The surface this nanobody covers is a helix and its neighbouring loops on a Streptomyces peptidoglycan binding-like domain-containing protein. It offers tryptophan rings, small polar side chains along the helix, and a run of acidic residues in the loop that follows.

Target sequence: MPPPPAAKDPRCPTPVPPAPLAPTLRYGDSGAEVEKLQRLLAARGVYSGKFDGKYGTRTENAVSTFQWQNDIEGDDWGVYGPATRRALEG

Starting nanobody (VHH) sequence: EVQLQASGGGFVQPGGSLRLSCAASGAISDDSLIGWFRQAPGKEREFVSAIKTRRRTTHYYADSVKGRFTISRDNSKNTVYLQMNSLRAEDTATYYCAWLVLIGGGYFEIYWGQGTQVTVSS

Predicted complex (target, then binder):
């Protein structure tokens, strides 16, 4: 007789939902997270465009430059993913 | 000056493999990448992969090729390779080797080599 699947005890408190993951940002995205990224990249000297919150070519180039300068692996070229975020924000 | 000579293109069936070579001649700076771009008819040239030319072996891939393509370099031959596995019809394109040099303002200056045709068809 196979063992039953694991089930939550109904008397246990529900698990706390995990904190929201910070979003991956890429070409075409917009919003406050993109503006924050642009300001962080400008502080590192790799972004000189407007802080318009629009992930365009200038933001993509700056992310790529940051990734190259810091030997970031694990994220796509020009994409602000978890590895790049950790290096920039961590 | 850096001169780039691409080779290794050809015709291959879906699921097949090809290896592209990019032989570089001339002085390669520490602040550069050598990589590959591709352009299918009627489409814009797009990034495929790049590798740092010196020090650390840091490498980059477009999402569409991750897990299928592998970039590498042989410093003794001053050559960068792109191993293309599990090829699909959508990989059909002219592949261009490129030297990417970091310049001020966070931009890469791109020096294009010649193209080599890759055709994936049954």
């Amino acid at each position: 007789m196979p063992p039953p699947p694991a089930a939550k005890d109904p008397r246990c408190p529900t698990p706390v939902p995990p904190a929201p993951l910070a979003p991956t940002l890429r070409y075409g995205d917009s919003g406050a997270e993109v503006e924050k990224l642009q300001r962080l990249l400008a502080a590192r000297g790799v972004y000189s465009g407007k802080f318009d919150g629009k992930y365009g070519t200038r933001t993509e180039n700056a992310v790529s430059t940051f990734q190259w300068q810091n030997d970031i692996e694990g994220d796509d070229w020009g994409v602000y993913g978890p590895a790049t975020r950790r290096a920039l924000e961590g | 000056e850096v001169q780039l000579q691409a080779s290794g293109g050809g015709f291959v069936q879906p699921g097949g493999s090809l290896r592209l070579s990019c032989a570089a001649s001339g002085a390669i700076s520490d602040d550069s990448l050598i990589g590959w771009f591709r352009q299918a008819p009627g489409k814009e040239r797009e990034f495929v992969s790049a590798i740092k030319t010196r020090r650390r072996t840091t490498h980059y891939y477009a999402d569409s090729v991750k897990g299928r393509f592998t970039i590498s370099r042989d410093n003794s031959k001053n050559t960068v390779y792109l191993q293309m596995n599990s090829l699909r019809a959508e990989d059909t394109a002219t592949y261009y080797c490129a030297w990417l040099v970091l310049i001020g303002g966070g931009y890469f200056e791109i020096y294009w080599g010649q193209g080599t045709q890759v055709t994936v068809s049954s």

All structures and binding changes here are computed predictions, not laboratory observations. Residues are numbered sequentially along each chain, not by an antibody scheme. Target residues are always labelled as such, and the rest belong to the binder.

At the start, L33 in CDR1 and F108 in CDR3 rest against target W68 and W77, while K52, R56 and T58 in CDR2 gather around target D71. Each design is made from the best one so far, called the template, and compared with it.

## Design 1

Could L33Y/F108E cost the binder some of its grip on the target?

Prediction: Yes, the modelled grip loosens. In the template, L33 and F108 both lie against target W68 and W77. The variant has no reliable pose, so its contacts are unknown. Tyrosine may crowd the rings, and charged glutamate is a poor stand-in for phenylalanine on a nonpolar surface, but either substitution could be responsible.

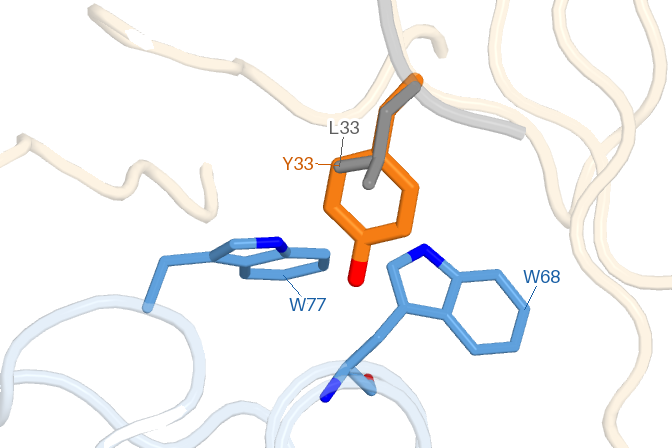
L33Y is laid onto the template's pose beside target W68 and W77, with the old side chain gray, the new one orange and target residues blue. Each close-up shows one of several predicted models, with close polar atoms joined by dashes; a bond that most other predictions lack is treated as absent in the text.

## Design 2

Is the L102A variant worth pursuing for binding?

Prediction: No, it is expected to bind worse. L102 in CDR3 sits against target T65 and W68 on the helix. The alanine variant cannot be placed with confidence, but a methyl group probably falls short of the surface that leucine covers.

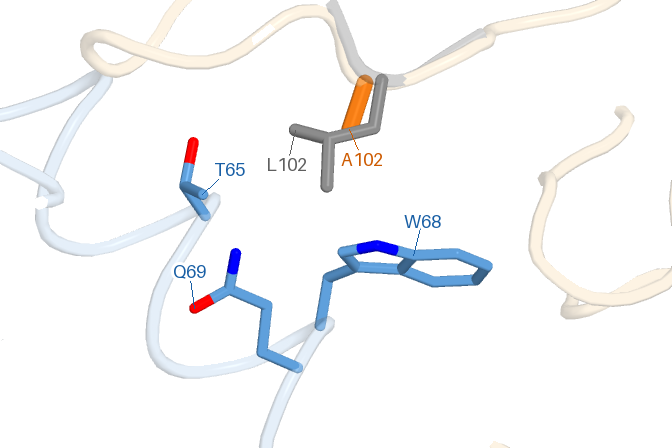
L102A is shown with target T65, W68 and Q69.

## Design 3

Any binding penalty from T58R?

Prediction: Yes, a penalty is computed. T58 in CDR2 hydrogen-bonds to target D71 and fits against target D71 and E73. Arginine might seem a natural partner for these acids, yet no dependable pose emerges. A short side chain with a well-placed hydroxyl may matter more here than opposite charge.

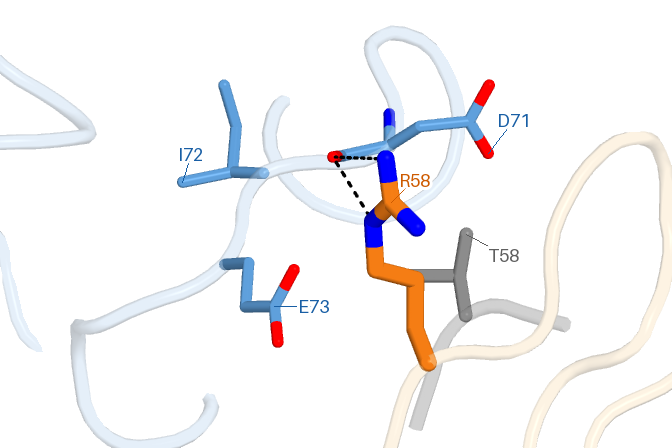
T58R is shown with target D71, I72 and E73.

## Design 4

Is T58R/H59K tolerated without loss of affinity?

Prediction: No, predicted affinity is lost. The threonine that bonds to target D71 is again removed, and its neighbour H59, which only grazes target E73, becomes lysine. The new contacts are uncertain, but further positive charge near the acidic loop does not rescue T58R.

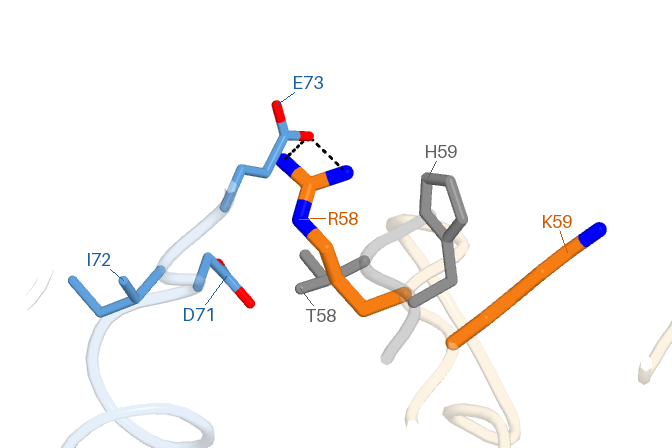
T58R/H59K is shown with target D71, I72 and E73.

## Design 5

Is the S32D/G105N variant a stronger binder than the template?

Prediction: No, it is modelled as weaker. S32 in CDR1 just brushes target W68, as G105 in CDR3 does target V46. Such faint contacts do not explain the loss, and the variant offers no trustworthy pose to inspect.

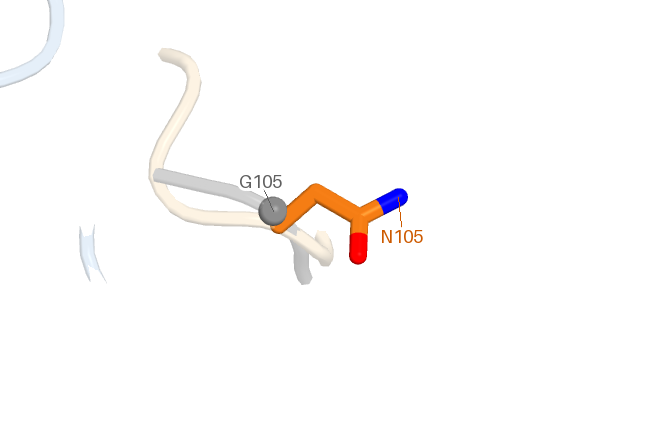
G105N is shown with no target residue close enough to be drawn.

## Design 6

How does K52M/T57R compare: better binder, worse binder, or equivalent?

Prediction: A worse binder is expected. In CDR2, K52 lies along target W68, hydrogen-bonds to its backbone and forms a salt bridge with target D71, whereas T57 hardly reaches target E73. Methionine keeps a long, flexible chain but lacks the charged amine behind those polar interactions. That is a plausible cause, though the pose is unresolved and T57R may contribute.

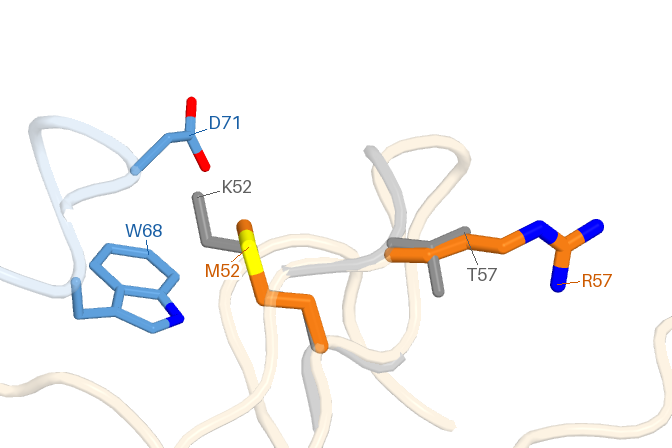
K52M/T57R is laid onto the template's pose beside target W68 and D71.

## Design 7

Could S32G/G106D loosen the binder's hold on the target?

Prediction: No, the computed hold tightens greatly, and this design becomes the template. Where S32 only skims target W68, G32 makes a backbone hydrogen bond to it, perhaps because glycine lets CDR1 bend more freely.

Other contacts recede. The backbone hydrogen bond from G106 to target T65 gives way to light contact between D106 and target N61 and T65. In the framework, Y60 stops packing against target Q67, and K66 loses its salt bridge with target D76. The contacts therefore do not explain so large a gain, and neither substitution can be credited alone.

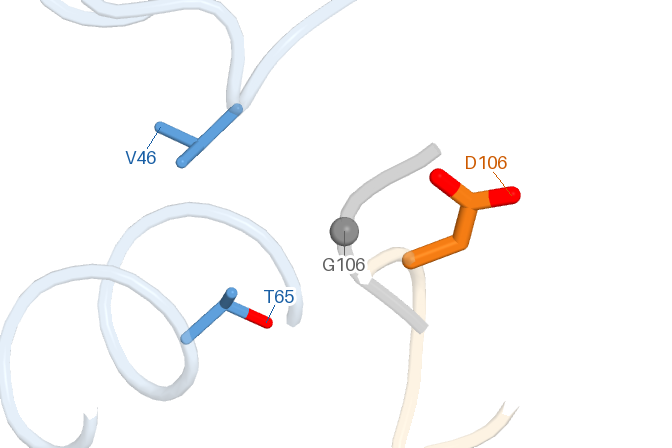
G106D is shown with target V46 and T65.

## Design 8

Does F108W merit pursuing for binding?

Prediction: Yes, it is predicted to bind better, and it joins S32G/G106D in the template. Like phenylalanine, W108 meets target W68 and W77, but it also spreads over target N61, S64 and T65 and hydrogen-bonds to that threonine. The larger ring system, with its NH donor, appears to suit a site where aromatic and polar surfaces meet. Elsewhere, H59 gains a hydrogen bond to target E73, and Y107 eases away from target N61.

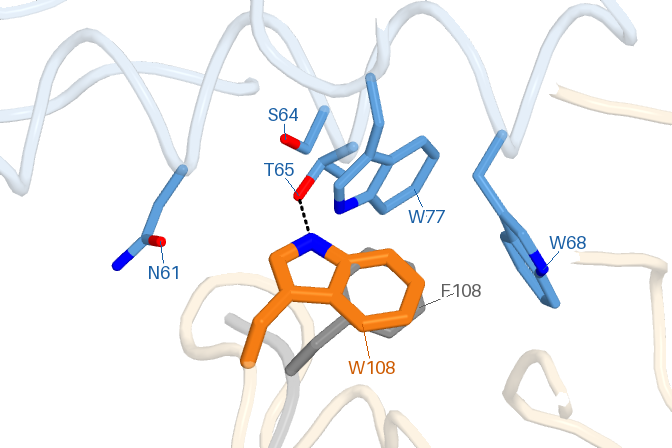
F108W is shown with target N61, S64, T65, W68 and W77.

## Design 9

Does L33W/T57I carry any binding penalty?

Prediction: Yes, a large computed penalty. L33 nestles against target W68 and W77, while T57 has only a glancing contact with target E73. With no credible pose for the variant, crowding by the bulky W33 is an inference, and this pair cannot separate it from an effect of T57I.

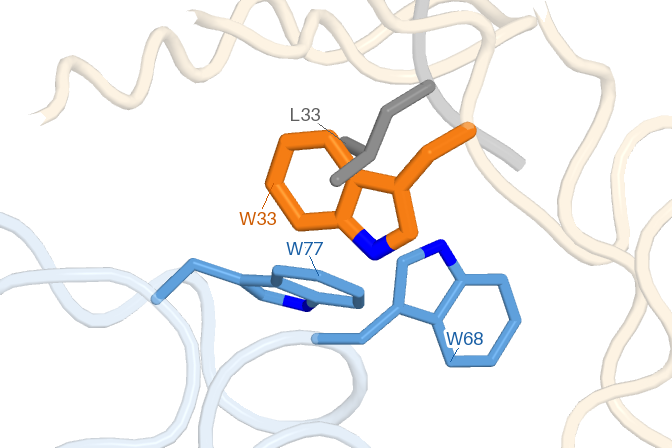
L33W, from L33W/T57I, is shown with target W68 and W77.

## Design 10

Can the binder take L33W/T58I without losing affinity?

Prediction: No, modelled affinity falls sharply. Besides enlarging the side chain beside target W68 and W77, this design removes the hydroxyl with which T58 can bond to target D71. Isoleucine is branched like threonine but wholly nonpolar. Either substitution could hurt, and the structure is too uncertain to divide the blame.

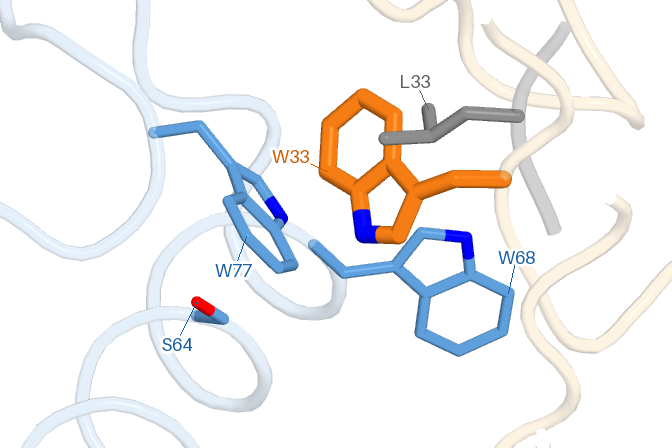
L33W, from L33W/T58I, is shown with target S64, W68 and W77.

## Design 11

Does L33W alone make a stronger binder than the template?

Prediction: No, it is expected to be far weaker. Replacing the leucine that touches target W68 and W77 is enough to leave the binder without a convincing pose, so L33W could account for the losses in designs 9 and 10. Tryptophan helps at position 108 against the same target rings, but position 33 probably lacks room for it.

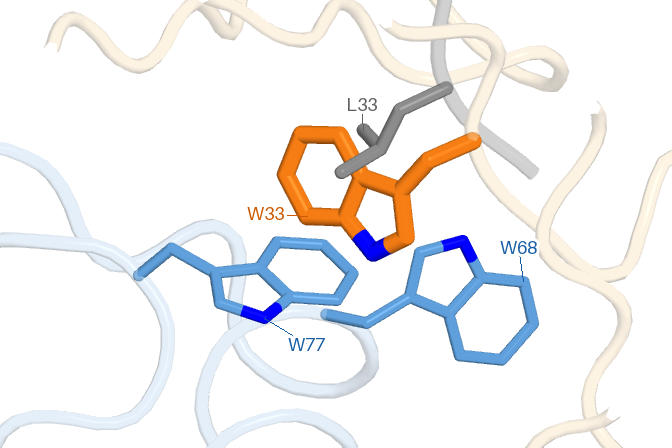
L33W alone is shown with target W68 and W77.

## Design 12

Is L33F/G105L a better binder, a worse binder, or equivalent?

Prediction: A far worse binder in the model. Another aromatic ring replaces the leucine against target W68 and W77, and G105, in marginal contact with target T65, gains a bulky side chain. The new contacts cannot be read reliably. The result fits a size limit at position 33, although G105L may also disturb CDR3.

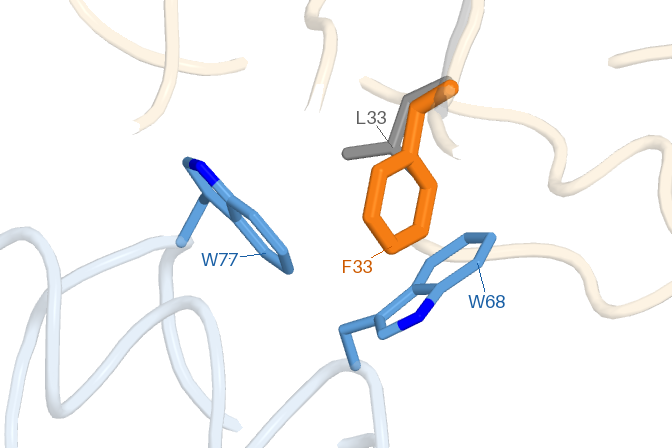
L33F is shown with target W68 and W77.

## Design 13

Might L33W/R56N weaken the binder's grip?

Prediction: Yes, the predicted grip loosens greatly. The design gives up both the fit of L33 against target W68 and W77 and the charge that lets R56 form a salt bridge with target D71. No settled pose results. Since L33W is so damaging alone, this says little about R56N.

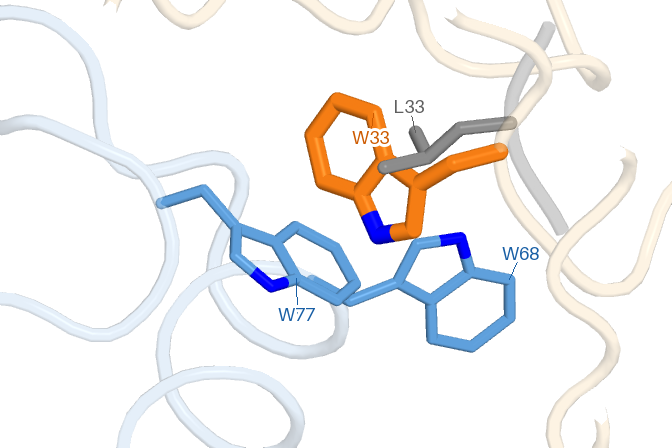
L33W, from L33W/R56N, is shown with target W68 and W77.

## Design 14

Is the Y107R variant worth taking further?

Prediction: Not for binding, which is computed to be about the same, so the template keeps Y107. Tyrosine and arginine alike only brush target N61 from this CDR3 position. With so little contact, swapping an aromatic side chain for a charged one seems to matter little.

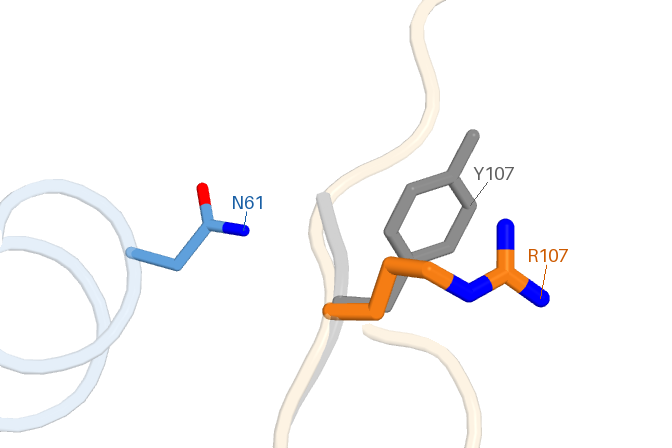
Y107R is shown with target N61.

## Design 15

Is there a binding penalty for R56L/G105E?

Prediction: Yes, a penalty is expected. R56 packs against target D71 and pairs with its charge, whereas L56 finds no lasting contact. H59 also loses a hydrogen bond to target E73.

In CDR3, E105 settles against target V46 and makes a backbone hydrogen bond to target T65, while D106 gains hydrogen bonds to target S48 and N61. The losses along the acidic loop may outweigh these additions, though neither substitution is tested alone.

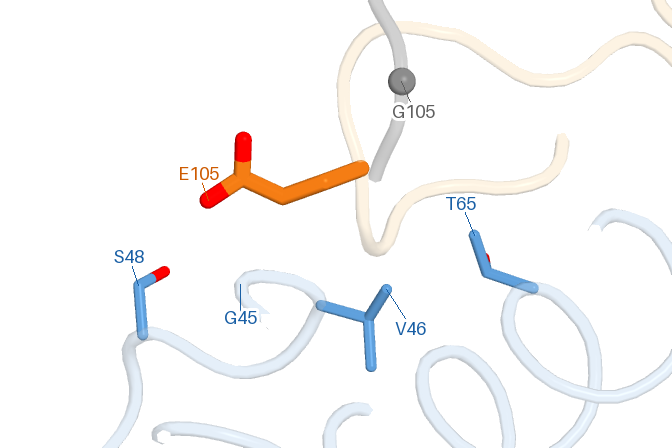
G105E is shown with target G45, V46, S48 and T65.

## Design 16

Is L100S tolerated with affinity intact?

Prediction: No, a great deal of predicted affinity is lost. In the template, L100 in CDR3 leans on target W77. The small, polar serine makes no stable contact, and new packing between R54 and target W68 does not compensate. Leucine probably supplies nonpolar cover for target W77 and may also support the shape of CDR3.

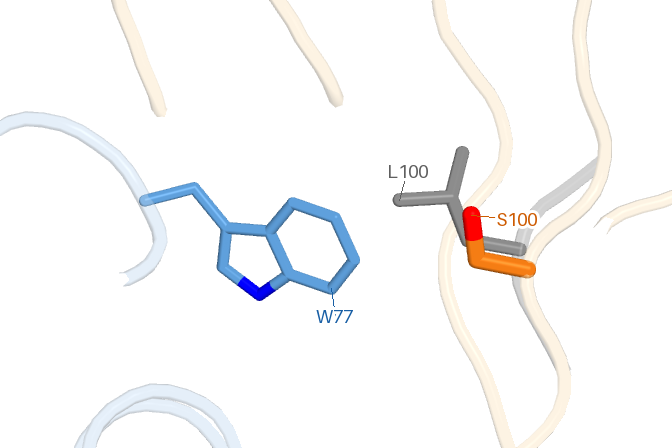
L100S is shown with target W77.

## Design 17

Does H59Y/L102V bind more strongly than the template?

Prediction: No, its modelled binding is weaker. Y59 keeps the backbone hydrogen bond to target E73 but loses the one from the histidine side chain. The shorter V102 still meets target W68 but no longer packs against target T65.

Either loss could explain the result. It comes despite R54 reaching target W68 and new backbone hydrogen bonds from G105 to target T65 and from D106 to target V46.

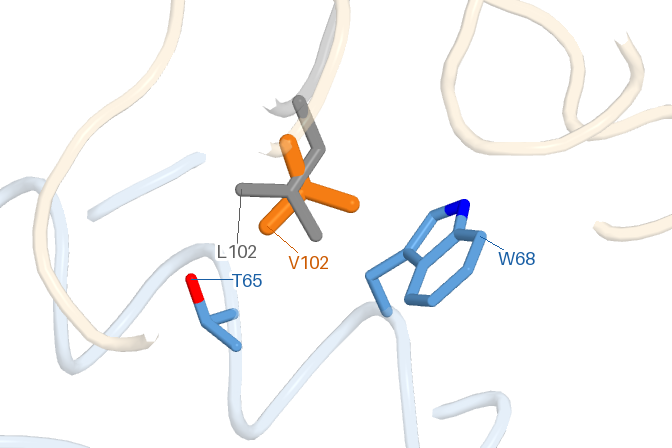
L102V is shown with target T65 and W68.

## Design 18

Where does R54Q/Y107V fall: better binder, worse binder, or equivalent?

Prediction: A better binder is computed, and it becomes the template. R54 in CDR2 has no consistent contact in the previous template, whereas Q54 rests on target W68. V107, like tyrosine, only grazes target N61. Nearby, the G105 backbone gains a hydrogen bond to target T65, and D106 bonds to the backbones of target V46 and S48.

Glutamine may fit better beside the ring, or valine may let CDR3 settle closer. Neither is isolated, and similar contacts appear in design 17, so they do not guarantee a gain.

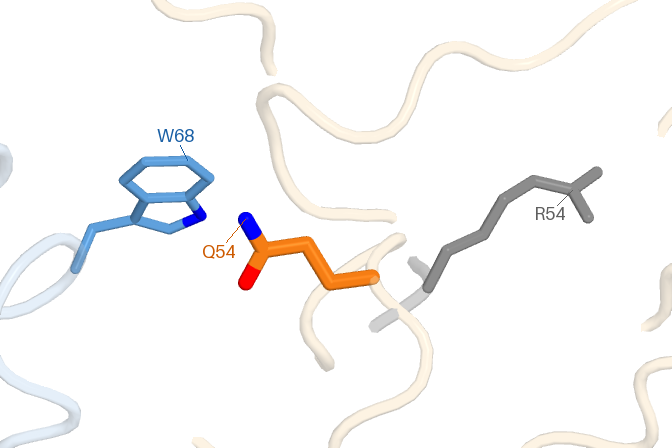
R54Q is shown with target W68.

## The resulting nanobody

The best design overall is design 18, which carries S32G/R54Q/G106D/Y107V/F108W. It is predicted to bind far better than the starting nanobody, and its interface is modelled with confidence.

Final sequence: EVQLQASGGGFVQPGGSLRLSCAASGAISDDGLIGWFRQAPGKEREFVSAIKTQRRTTHYYADSVKGRFTISRDNSKNTVYLQMNSLRAEDTATYYCAWLVLIGGDVWEIYWGQGTQVTVSS

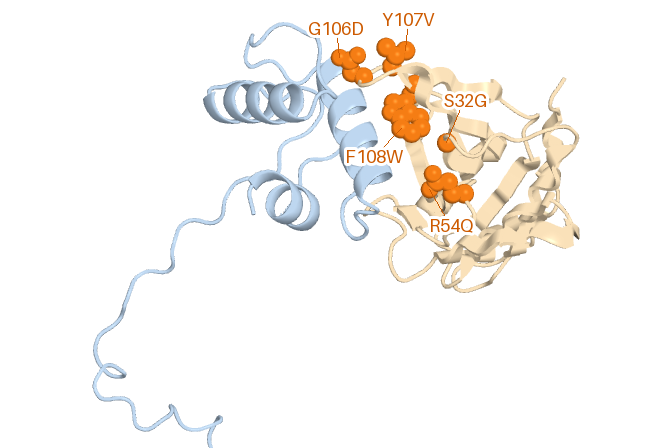
The whole final complex is shown with the target pale blue, the binder pale orange and the side chains that differ from the start as orange spheres.

## What the target wants from a binder

Around target W68 and W77, the predictions favor nonpolar side chains of particular sizes: leucine at binder positions 33, 100 and 102, and tryptophan at 108, where it also reaches the polar residues of the helix.

Along the acidic loop, they favor keeping K52 and R56 for salt bridges with target D71, T58 for a hydrogen bond to it, and H59 beside target E73. Of these, only position 58 is tested alone.

At the edges, they favor G32 with D106, and Q54 with V107, each supported only as a pair. In the final model, G32 and Q54 engage target W68, while D106 hydrogen-bonds to target V46, S48 and N61 and forms a salt bridge with target R58. Position 107 makes little contact and appears to accept varied side chains.

The predictions argue against aromatic bulk at position 33, smaller side chains at 100 or 102, and arginine at 58. Less directly, they also disfavor an acid at 108 and the removal of positive charge at 52 or 56.